Reshaping an antibody interface on a bacterial cold shock domain

The starting design is an antibody Fv that sits across the exposed strands of a bacterial cold shock domain-containing protein. Its heavy chain covers an aromatic patch bordered by basic residues, while its light chain meets the adjoining loops and a helix.

Target: MASTNGTVKRLVSDKGFGFVAAADGNEYFFHQSSCAVPFDQLREGDSVTFETGQGPKGPRAENVRKSGS

Starting design: VH: QVQLQESGPGLVKPSETLSLTCTVSGGSSNVLVIIYGWIRQPPGKGLEWIGSILNDGITLYNPSLKSRVTISVDTSKNQFSLKMNSMTAADTAVYYCARDDYTENKLSPKGDLDYDDYWGQGTLVTVSS VL: QSALTQPPSVSGAPGQRVAISCTGSSADVRPGGYFHWYQQLPRTAPKLLIYGNTKRASGVPDRFSGSQSGTSASLVITGLQPEDEADYFCQSYLYKSQSFVFGTGTKVTVL

Predicted starting complex, target first:
């Protein structure tokens, strides 16, 4: 799977999910269980990398992690 | 305007499996995230979350119940279900189904989400020989 | 035992202010978390009052307000009315166990 760069657009921290926005114009849903970094360390606006996938309601992000370099 | 209705048996024998279904009617097509949940309340006691399933298929369970609980959704029937194995008298409770909806607020320049919360009326399940 | 502890009961006369605490266990609850509050009238399903610490659900009077500090939250009812006599539950999400948890519940009695 190819890695994709994006930005944390929305966090619903009280329910453990959020969305990342990528340059392709899509928003990708993610749940805490798909984070490689502790979810409580994420903030809206953070740069992340992730693998793309498809969920029942549309695009999803897997293996969400903060951008290193 | 979302409405939830629990259905299933009111009486379960010890060691048997509880099976409940929640039928969902009404609602909007513009919901970004849906969380389906099951919550129970023993008579005269507090609320205990059993588990939830997100519209992306992720299931979350109360750690104390996880070994005997399964939650599933059937979108073609607008239903979601609870199975709980190995019932005991301690499992006697009112069982509620619930649904949380997150919808994009198009009037918000930042894309804030609106939150709506829906519960069924509850169904009493008694575990007794 | 619940990670969210509430007093078992509080009481007040009509028109008074009452506050309900929701104390999070430091082992389970992260600082700056978000709390929801539910009202449960006798023999009815719970009803959302406050979400995201401070936001009132649709149709909830402004005499209900919520706040958060550290690992704890508070629900305040001003101008207490007879119809406010109910059970009140806080609720939060525990990141460590990826689970939702309700507080122990508080019965509000209007004297």
């Amino acid at each position: 799977m190819a890695s994709t760069n994006g930005t944390v657009k929305r966090l619903v921290s009280d329910k453990g999910f959020g969305f990342v926005a990528a340059a392709d114009g899509n928003e990708y849903f993610f749940h805490q269980s798909s984070c490689a970094v502790p979810f409580d360390q994420l903030r809206e606006g953070d740069s992340v990398t992730f693998e793309t996938g498809q969920g029942p309601k549309g695009p999803r992000a897997e293996n969400v992690r903060k951008s290193g370099s | 305007q979302v409405q939830l209705q629990e259905s299933g048996p009111g009486l379960v024998k010890p060691s048997e499996t509880l099976s409940l279904t929640c039928t969902v009617s009404g609602g909007s097509s513009n919901v970004l995230v849906i969380i389906y949940g099951w919550i129970r309340q023993p008579p005269g006691k507090g609320l205990e979350w059993i588990g939830s399933i997100l519209n992306d298929g992720i299931t979350l369970y109360n750690p104390s119940l996880k070994s005997r609980v399964t939650i599933s959704v059937d979108t073609s029937k607008n239903q979601f279900s609870l199975k709980m194995n190995s019932m005991t008298a301690a499992d006697t409770a009112v069982y509620y189904c619930a649904r949380d909806d997150y919808t994009e607020n198009k009037l918000s320049p930042k894309g804030d989400l609106d939150y709506d919360d829906y519960w069924g009326q509850g169904t009493l399940v008694t575990v007794s020989s | 035992q619940s990670a969210l502890t509430q007093p078992p009961s509080v009481s007040g006369a009509p028109g008074q202010r009452v506050a309900i605490s929701c104390t999070g266990s430091s082992a389970d609850v992260r600082p700056g978390g978000y709390f929801h509050w539910y009202q449960q009238l006798p023999r009815t399903a719970p009803k959302l009052l406050i979400y995201g610490n401070t936001k009132r659900a649709s149709g909830v009077p402004d005499r209900f307000s919520g706040s958060q500090s550290g690992t704890s939250a508070s629900l305040v009812i001003t101008g207490l009315q007879p119809e406010d006599e109910a059970d009140y539950f806080c609720q939060s999400y525990l990141y460590k166990s990826q689970s939702f948890v309700f507080g122990t519940g508080t019965k509000v009695t209007v004297l």

Binder residues carry H: or L: for the heavy or light chain, target residues have no prefix, and numbering is sequential along each chain. H:V33 lies against F17, F19 and F29, while H:D56, H:D100 and H:E104 form salt bridges with R60, K15 and R10, respectively. L:Y93 and L:Y95 hydrogen-bond to Q32. All structures here are models, and the effects on binding estimated from them have not been tested experimentally.

H:L54F comes out ahead of the starting design in the prediction and becomes the running best. Leucine at this CDR-H2 position rests against H31; phenylalanine keeps that contact and also reaches F17. The larger ring probably covers the aromatic patch more fully.

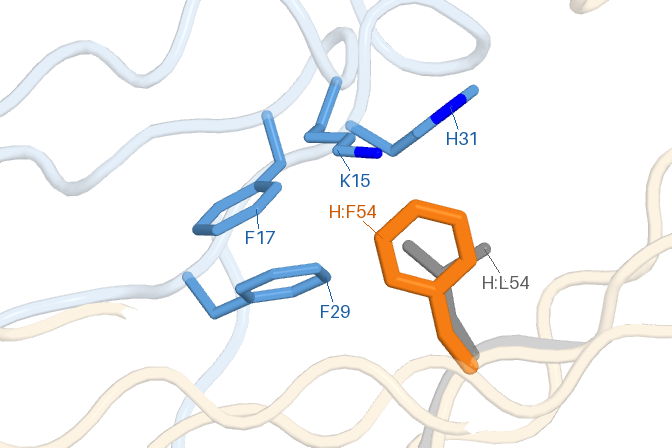
H:L54F near F17 and H31, with the old side chain gray, the new one orange and target residues blue. Dashes in these pictures mark polar contacts in a single prediction; the text follows the consensus of the predictions, so the two can differ.

H:L60I+L:Y93F scores far below the running best. Beforehand, H:L60 contacts H31, and L:Y93 lies against D14, G16 and Q32, hydrogen-bonding to Q32. The mutant cannot be placed reliably, so the missing hydroxyl and the altered branching are only possible causes.

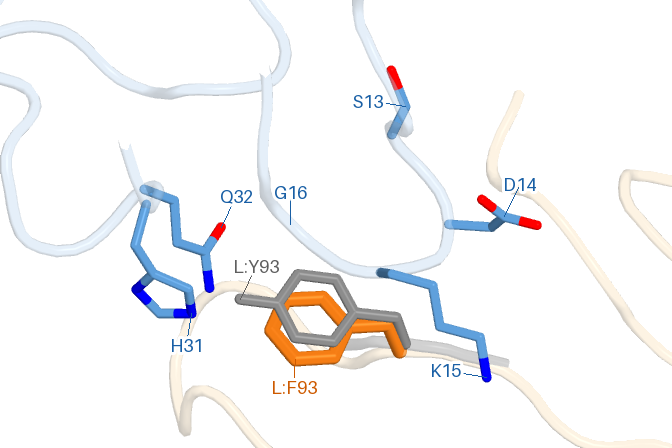
L:Y93F near D14, G16 and Q32.

H:Y102N+L:Y95P underperforms in silico. In CDR-H3, asparagine stays against K15 and F17 and gains a hydrogen bond to K15, but loses V12. In CDR-L3, proline retains the backbone bond to Q32 while giving up tyrosine's bond to the S13 backbone and its contact with F39 and D40. Reduced coverage at either site could be responsible.

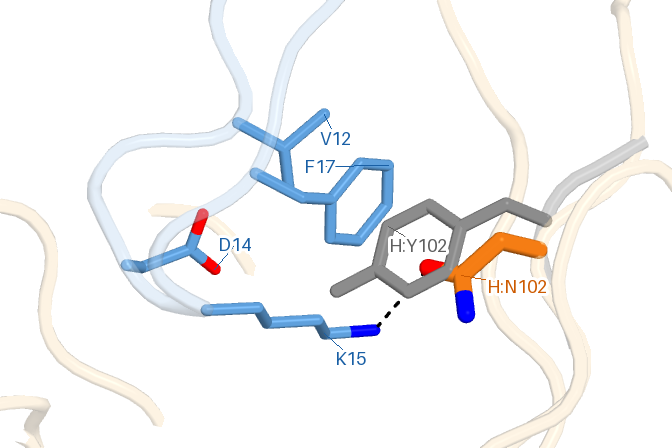
H:Y102N beside V12, K15 and F17.

H:L32K+H:V33Y+H:I58Q is predicted to be damaging. Lysine replaces a marginally engaged CDR-H1 leucine and forms a salt bridge with E27. Tyrosine meets the same phenylalanines as valine, and glutamine keeps isoleucine's contact with H31. These contacts do not explain the decline, but they show that an added salt bridge guarantees no gain.

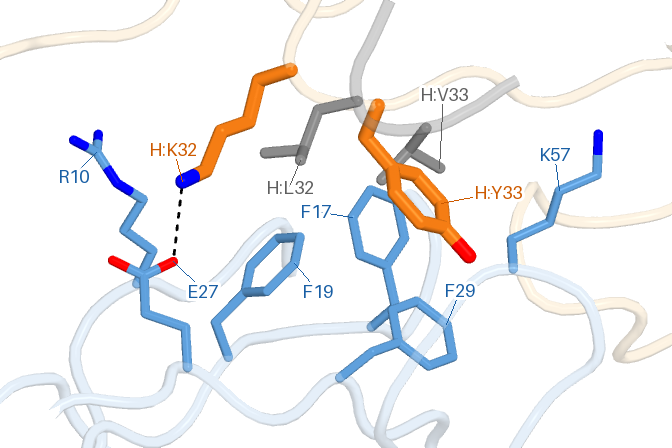
H:L32K+H:V33Y with F17, F19, E27 and F29.

With H:D100Y+L:R30K+L:Y93D, the design falls far behind in the prediction. The changes remove the acid paired with K15, alter the base paired with D40, and exchange the ring beside D14 for a carboxylate. Lost pairing and repulsion from D14 are plausible, though the modelled placement is too uncertain to tell.

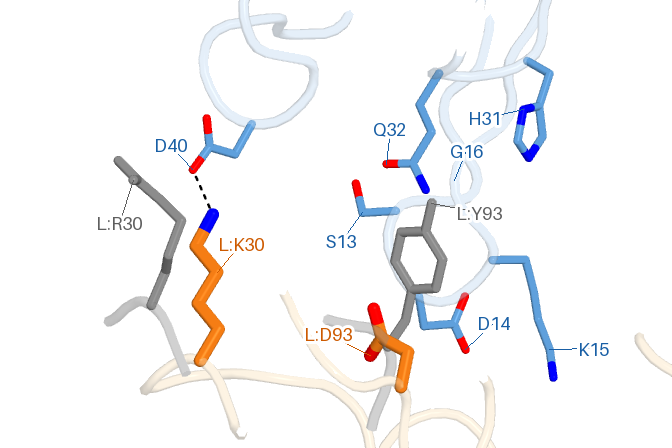
L:R30K+L:Y93D with D14, Q32 and D40.

H:D56E+L:Q98K is less likely to bind, by the model. In the running best, H:D56 touches F29 and pairs with R60, while L:Q98 lies against Q32 and S33. Both replacements are longer, and lysine adds a charge, but no dependable arrangement emerges to show their contacts.

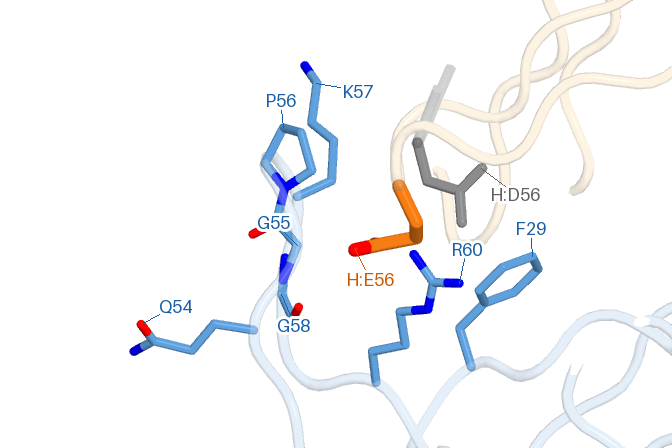
H:D56E near F29, K57 and R60.

H:D56E alone is predicted to be tolerated, scoring about level with the running best, and is not kept. Glutamate holds on to F29 but loses the R60 salt bridge. This suggests that the previous decline involves L:Q98K, alone or in combination.

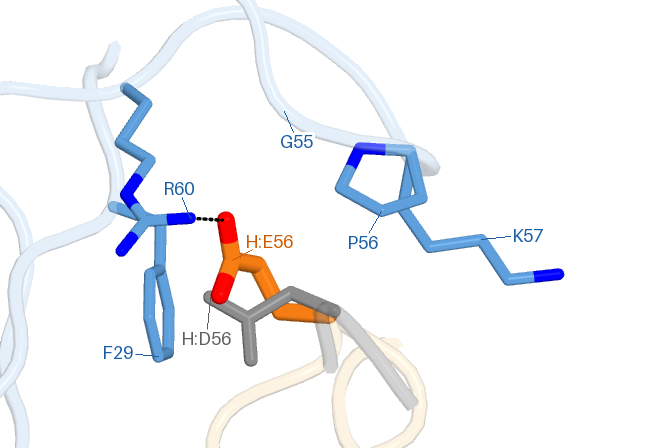
H:D56E beside F29 and R60.

H:D56E+H:G111S+L:Q98M outperforms the running best in silico and replaces it. Here glutamate contacts F29 and K57 and engages R60 through both a salt bridge and a backbone hydrogen bond. Serine only grazes R10, to which glycine made a backbone bond, and methionine takes over glutamine's contacts with Q32 and S33. Since H:D56E alone is neutral, the gain appears to need at least one of its companions.

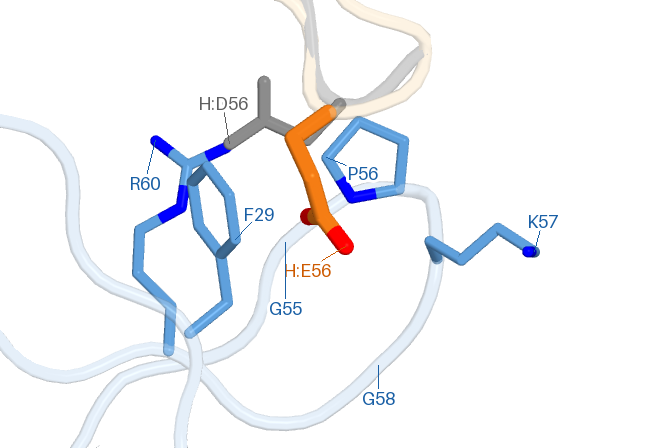
H:D56E with F29, P56, K57 and R60.

H:Y102S+L:G33A is predicted to be advantageous and is carried forward. Serine trades the ring's contacts with V12, K15 and F17 for a hydrogen bond to K15; the CDR-L1 position makes no lasting contact either way. Elsewhere, H:Y115 gains a hydrogen bond to D14 and H:L32 settles against F19, while H:V33 loses F29 and L:R30 its salt bridge. The benefit may lie in this wider rearrangement.

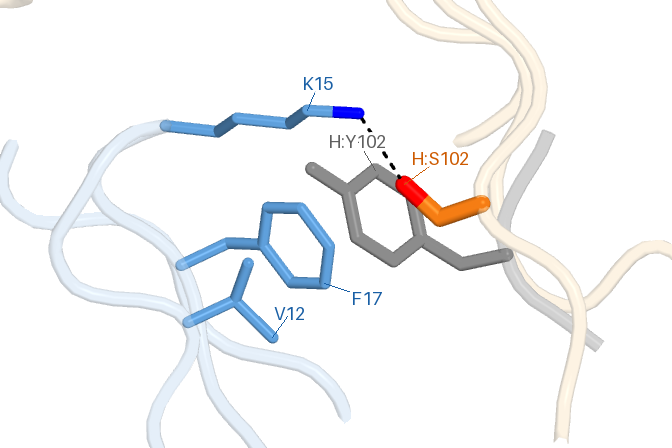
H:Y102S beside V12, K15 and F17.

H:I35W+H:F54L+H:N55G underperforms by a wide margin in silico. Tryptophan meets H31 where isoleucine met K15, leucine contacts F29 instead of F17 and H31, and glycine retains little of asparagine's contact with K57. The exchanged partners suggest a disturbed fit over the aromatic patch, and the mutant also undoes the favorable H:L54F.

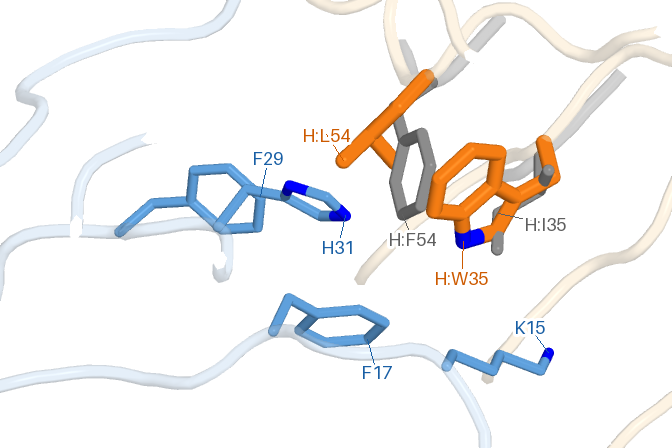
H:I35W+H:F54L among K15, F17, F29 and H31.

H:S102Y+L:A57P scores below the running best. The restored tyrosine again covers V12, K15 and F17, but H:Y115 lets go of D14 and K15, which may offset that coverage. The CDR-L2 position has no persistent target contact as either alanine or proline.

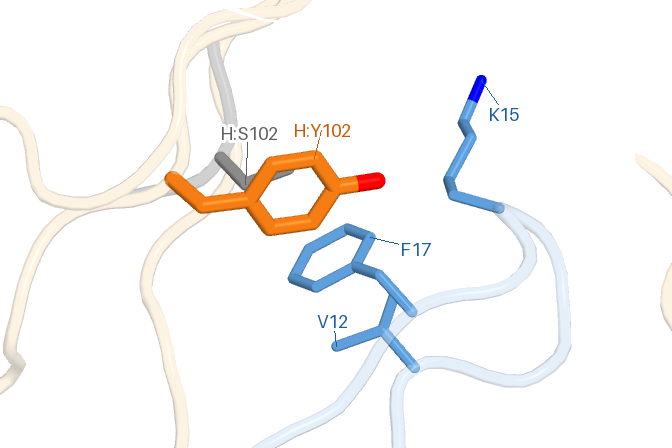
H:S102Y near V12, K15 and F17.

H:T59I+H:S102Y+L:K96G comes out ahead in the prediction, and all three changes are kept. Tyrosine and H:Y115 make the same trade as before, but now L:R30 regains its salt bridge with D40 and L:Y95 its bond to the S13 backbone. Neither accompanying position steadily touches the target, so they may act through loop shape. The value of H:Y102 seems to depend on its surroundings.

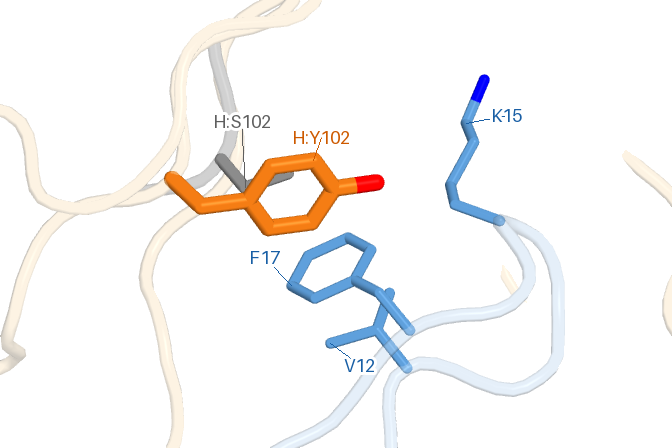
H:S102Y with V12, K15 and F17.

The model rates H:Y102W+H:E104R+H:S111R as less likely to bind. Tryptophan keeps tyrosine's partners, and H:R111, like serine, only brushes R10. H:R104, however, puts a positive charge beside R10 where there was a salt bridge. Repulsion is the likeliest explanation, although that change is not tested alone.

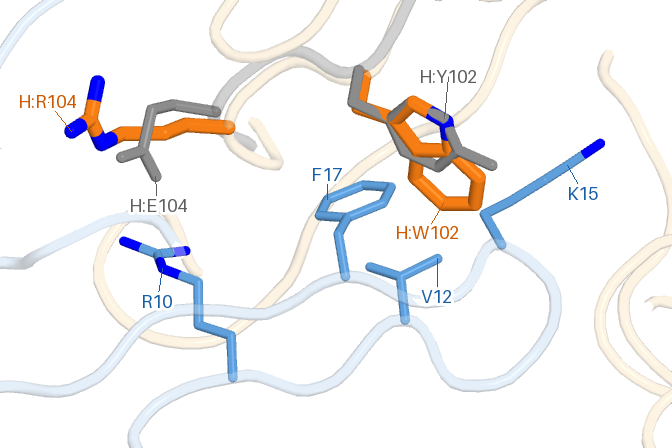
H:Y102W+H:E104R with R10, V12, K15 and F17.

H:D117N+L:A57P scores above the running best and takes its place. Neither position, in CDR-H3 and CDR-L2 respectively, holds a stable contact with the target before or after, so the contacts leave this gain unexplained. Removing a charge or stiffening a loop might help indirectly.

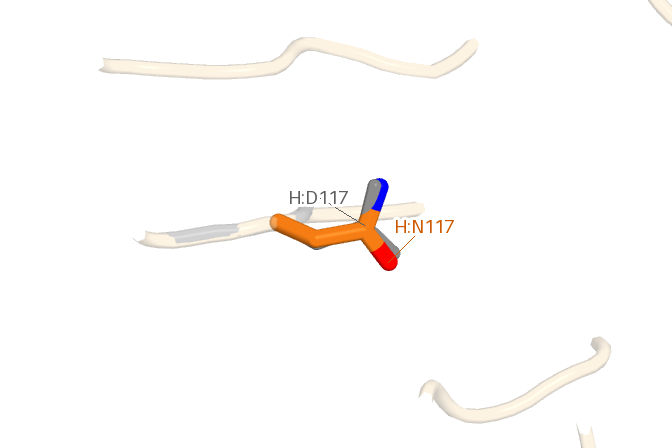
H:D117N, with no target residue close enough to be drawn.

For L:R30G+L:M98E, the predicted effect is damaging. Glycine abandons arginine's contact and salt bridge with D40, while glutamate lies against Q32 and S33 as methionine does. H:V31 also loses a backbone bond to K57. The lost pairing and the cost of partly burying an acid could both contribute.

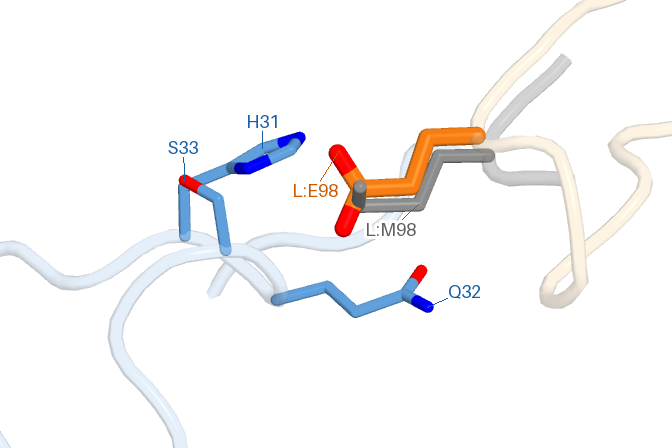
L:M98E beside H31, Q32 and S33.

H:L113V comes out behind in the prediction. This CDR-H3 leucine rests against R10, whereas the shorter valine only skims R10 and V12; L:R30 also loses its close packing with D40. Both side chains are hydrophobic, so reach and shape probably make the difference.

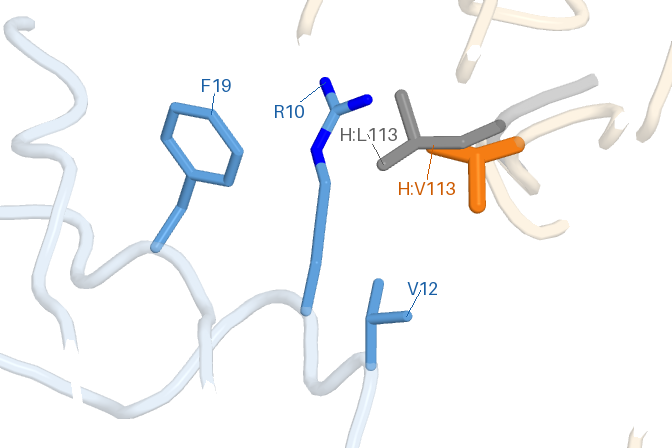
H:L113V near R10, V12 and F19.

H:L32I+H:S111G+L:M98I underperforms the running best in silico. H:I32 preserves the contact with F19, and glycine keeps the backbone bond to R10 that serine makes by this stage. L:I98 touches Q32 but no longer S33, a loss of reach that may account for part of the decline.

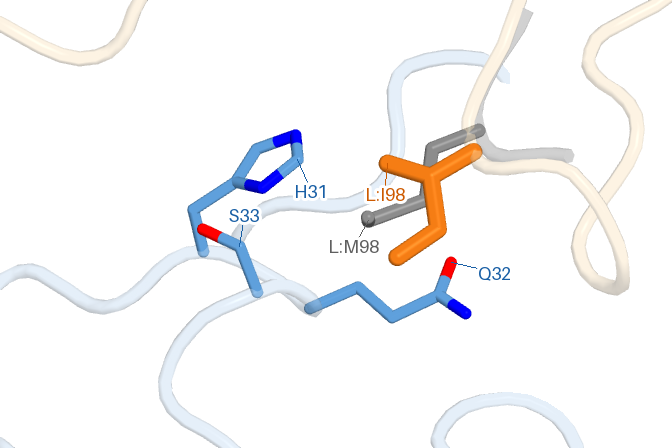
L:M98I beside H31, Q32 and S33.

The overall best design is the one reached with H:D117N+L:A57P. Relative to the start it carries H:L54F+H:D56E+H:T59I+H:G111S+H:D117N+L:G33A+L:A57P+L:K96G+L:Q98M. It comes out far ahead of the starting design in the prediction, with a confidently modelled interface.

Final design: VH: QVQLQESGPGLVKPSETLSLTCTVSGGSSNVLVIIYGWIRQPPGKGLEWIGSIFNEGIILYNPSLKSRVTISVDTSKNQFSLKMNSMTAADTAVYYCARDDYTENKLSPKSDLDYDNYWGQGTLVTVSS VL: QSALTQPPSVSGAPGQRVAISCTGSSADVRPGAYFHWYQQLPRTAPKLLIYGNTKRPSGVPDRFSGSQSGTSASLVITGLQPEDEADYFCQSYLYGSMSFVFGTGTKVTVL

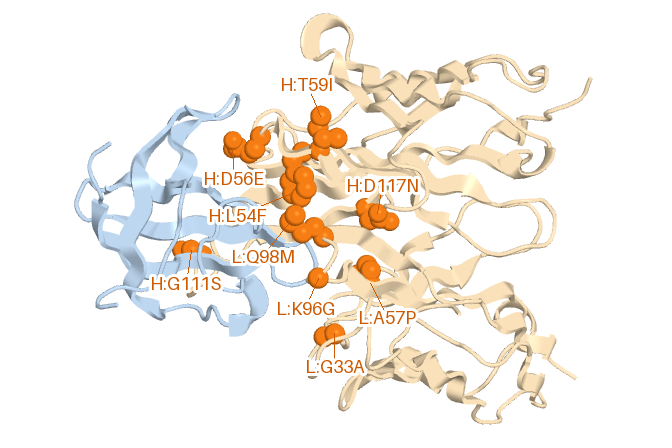
The final complex, with the target pale blue, the binder pale orange and side chains that differ from the start as orange spheres.

Against this target, the predictions favor hydrophobic cover over F17, F19, F29 and H31, supplied by H:L32, H:V33, H:I58, H:L60 and the aromatic H:F54, together with a side chain long enough to lie along R10, as H:L113 does. Only H:F54 and H:L113 are supported by isolated changes. Around that patch, the favored designs offer complementary charges: H:D100 for K15, H:E104 for R10 and L:R30 for D40. In CDR-L3 they retain L:Y93 and L:Y95, which combine ring contact with hydrogen bonding, and an uncharged, extended residue such as L:M98 across Q32 and S33. H:102 accepts tyrosine or serine according to context, and H:56 accepts either acid. The predictions argue against placing a positive charge at H:104, shortening H:L113, charging L:98, replacing those CDR-L3 tyrosines, or reshaping several side chains over the aromatic patch at once.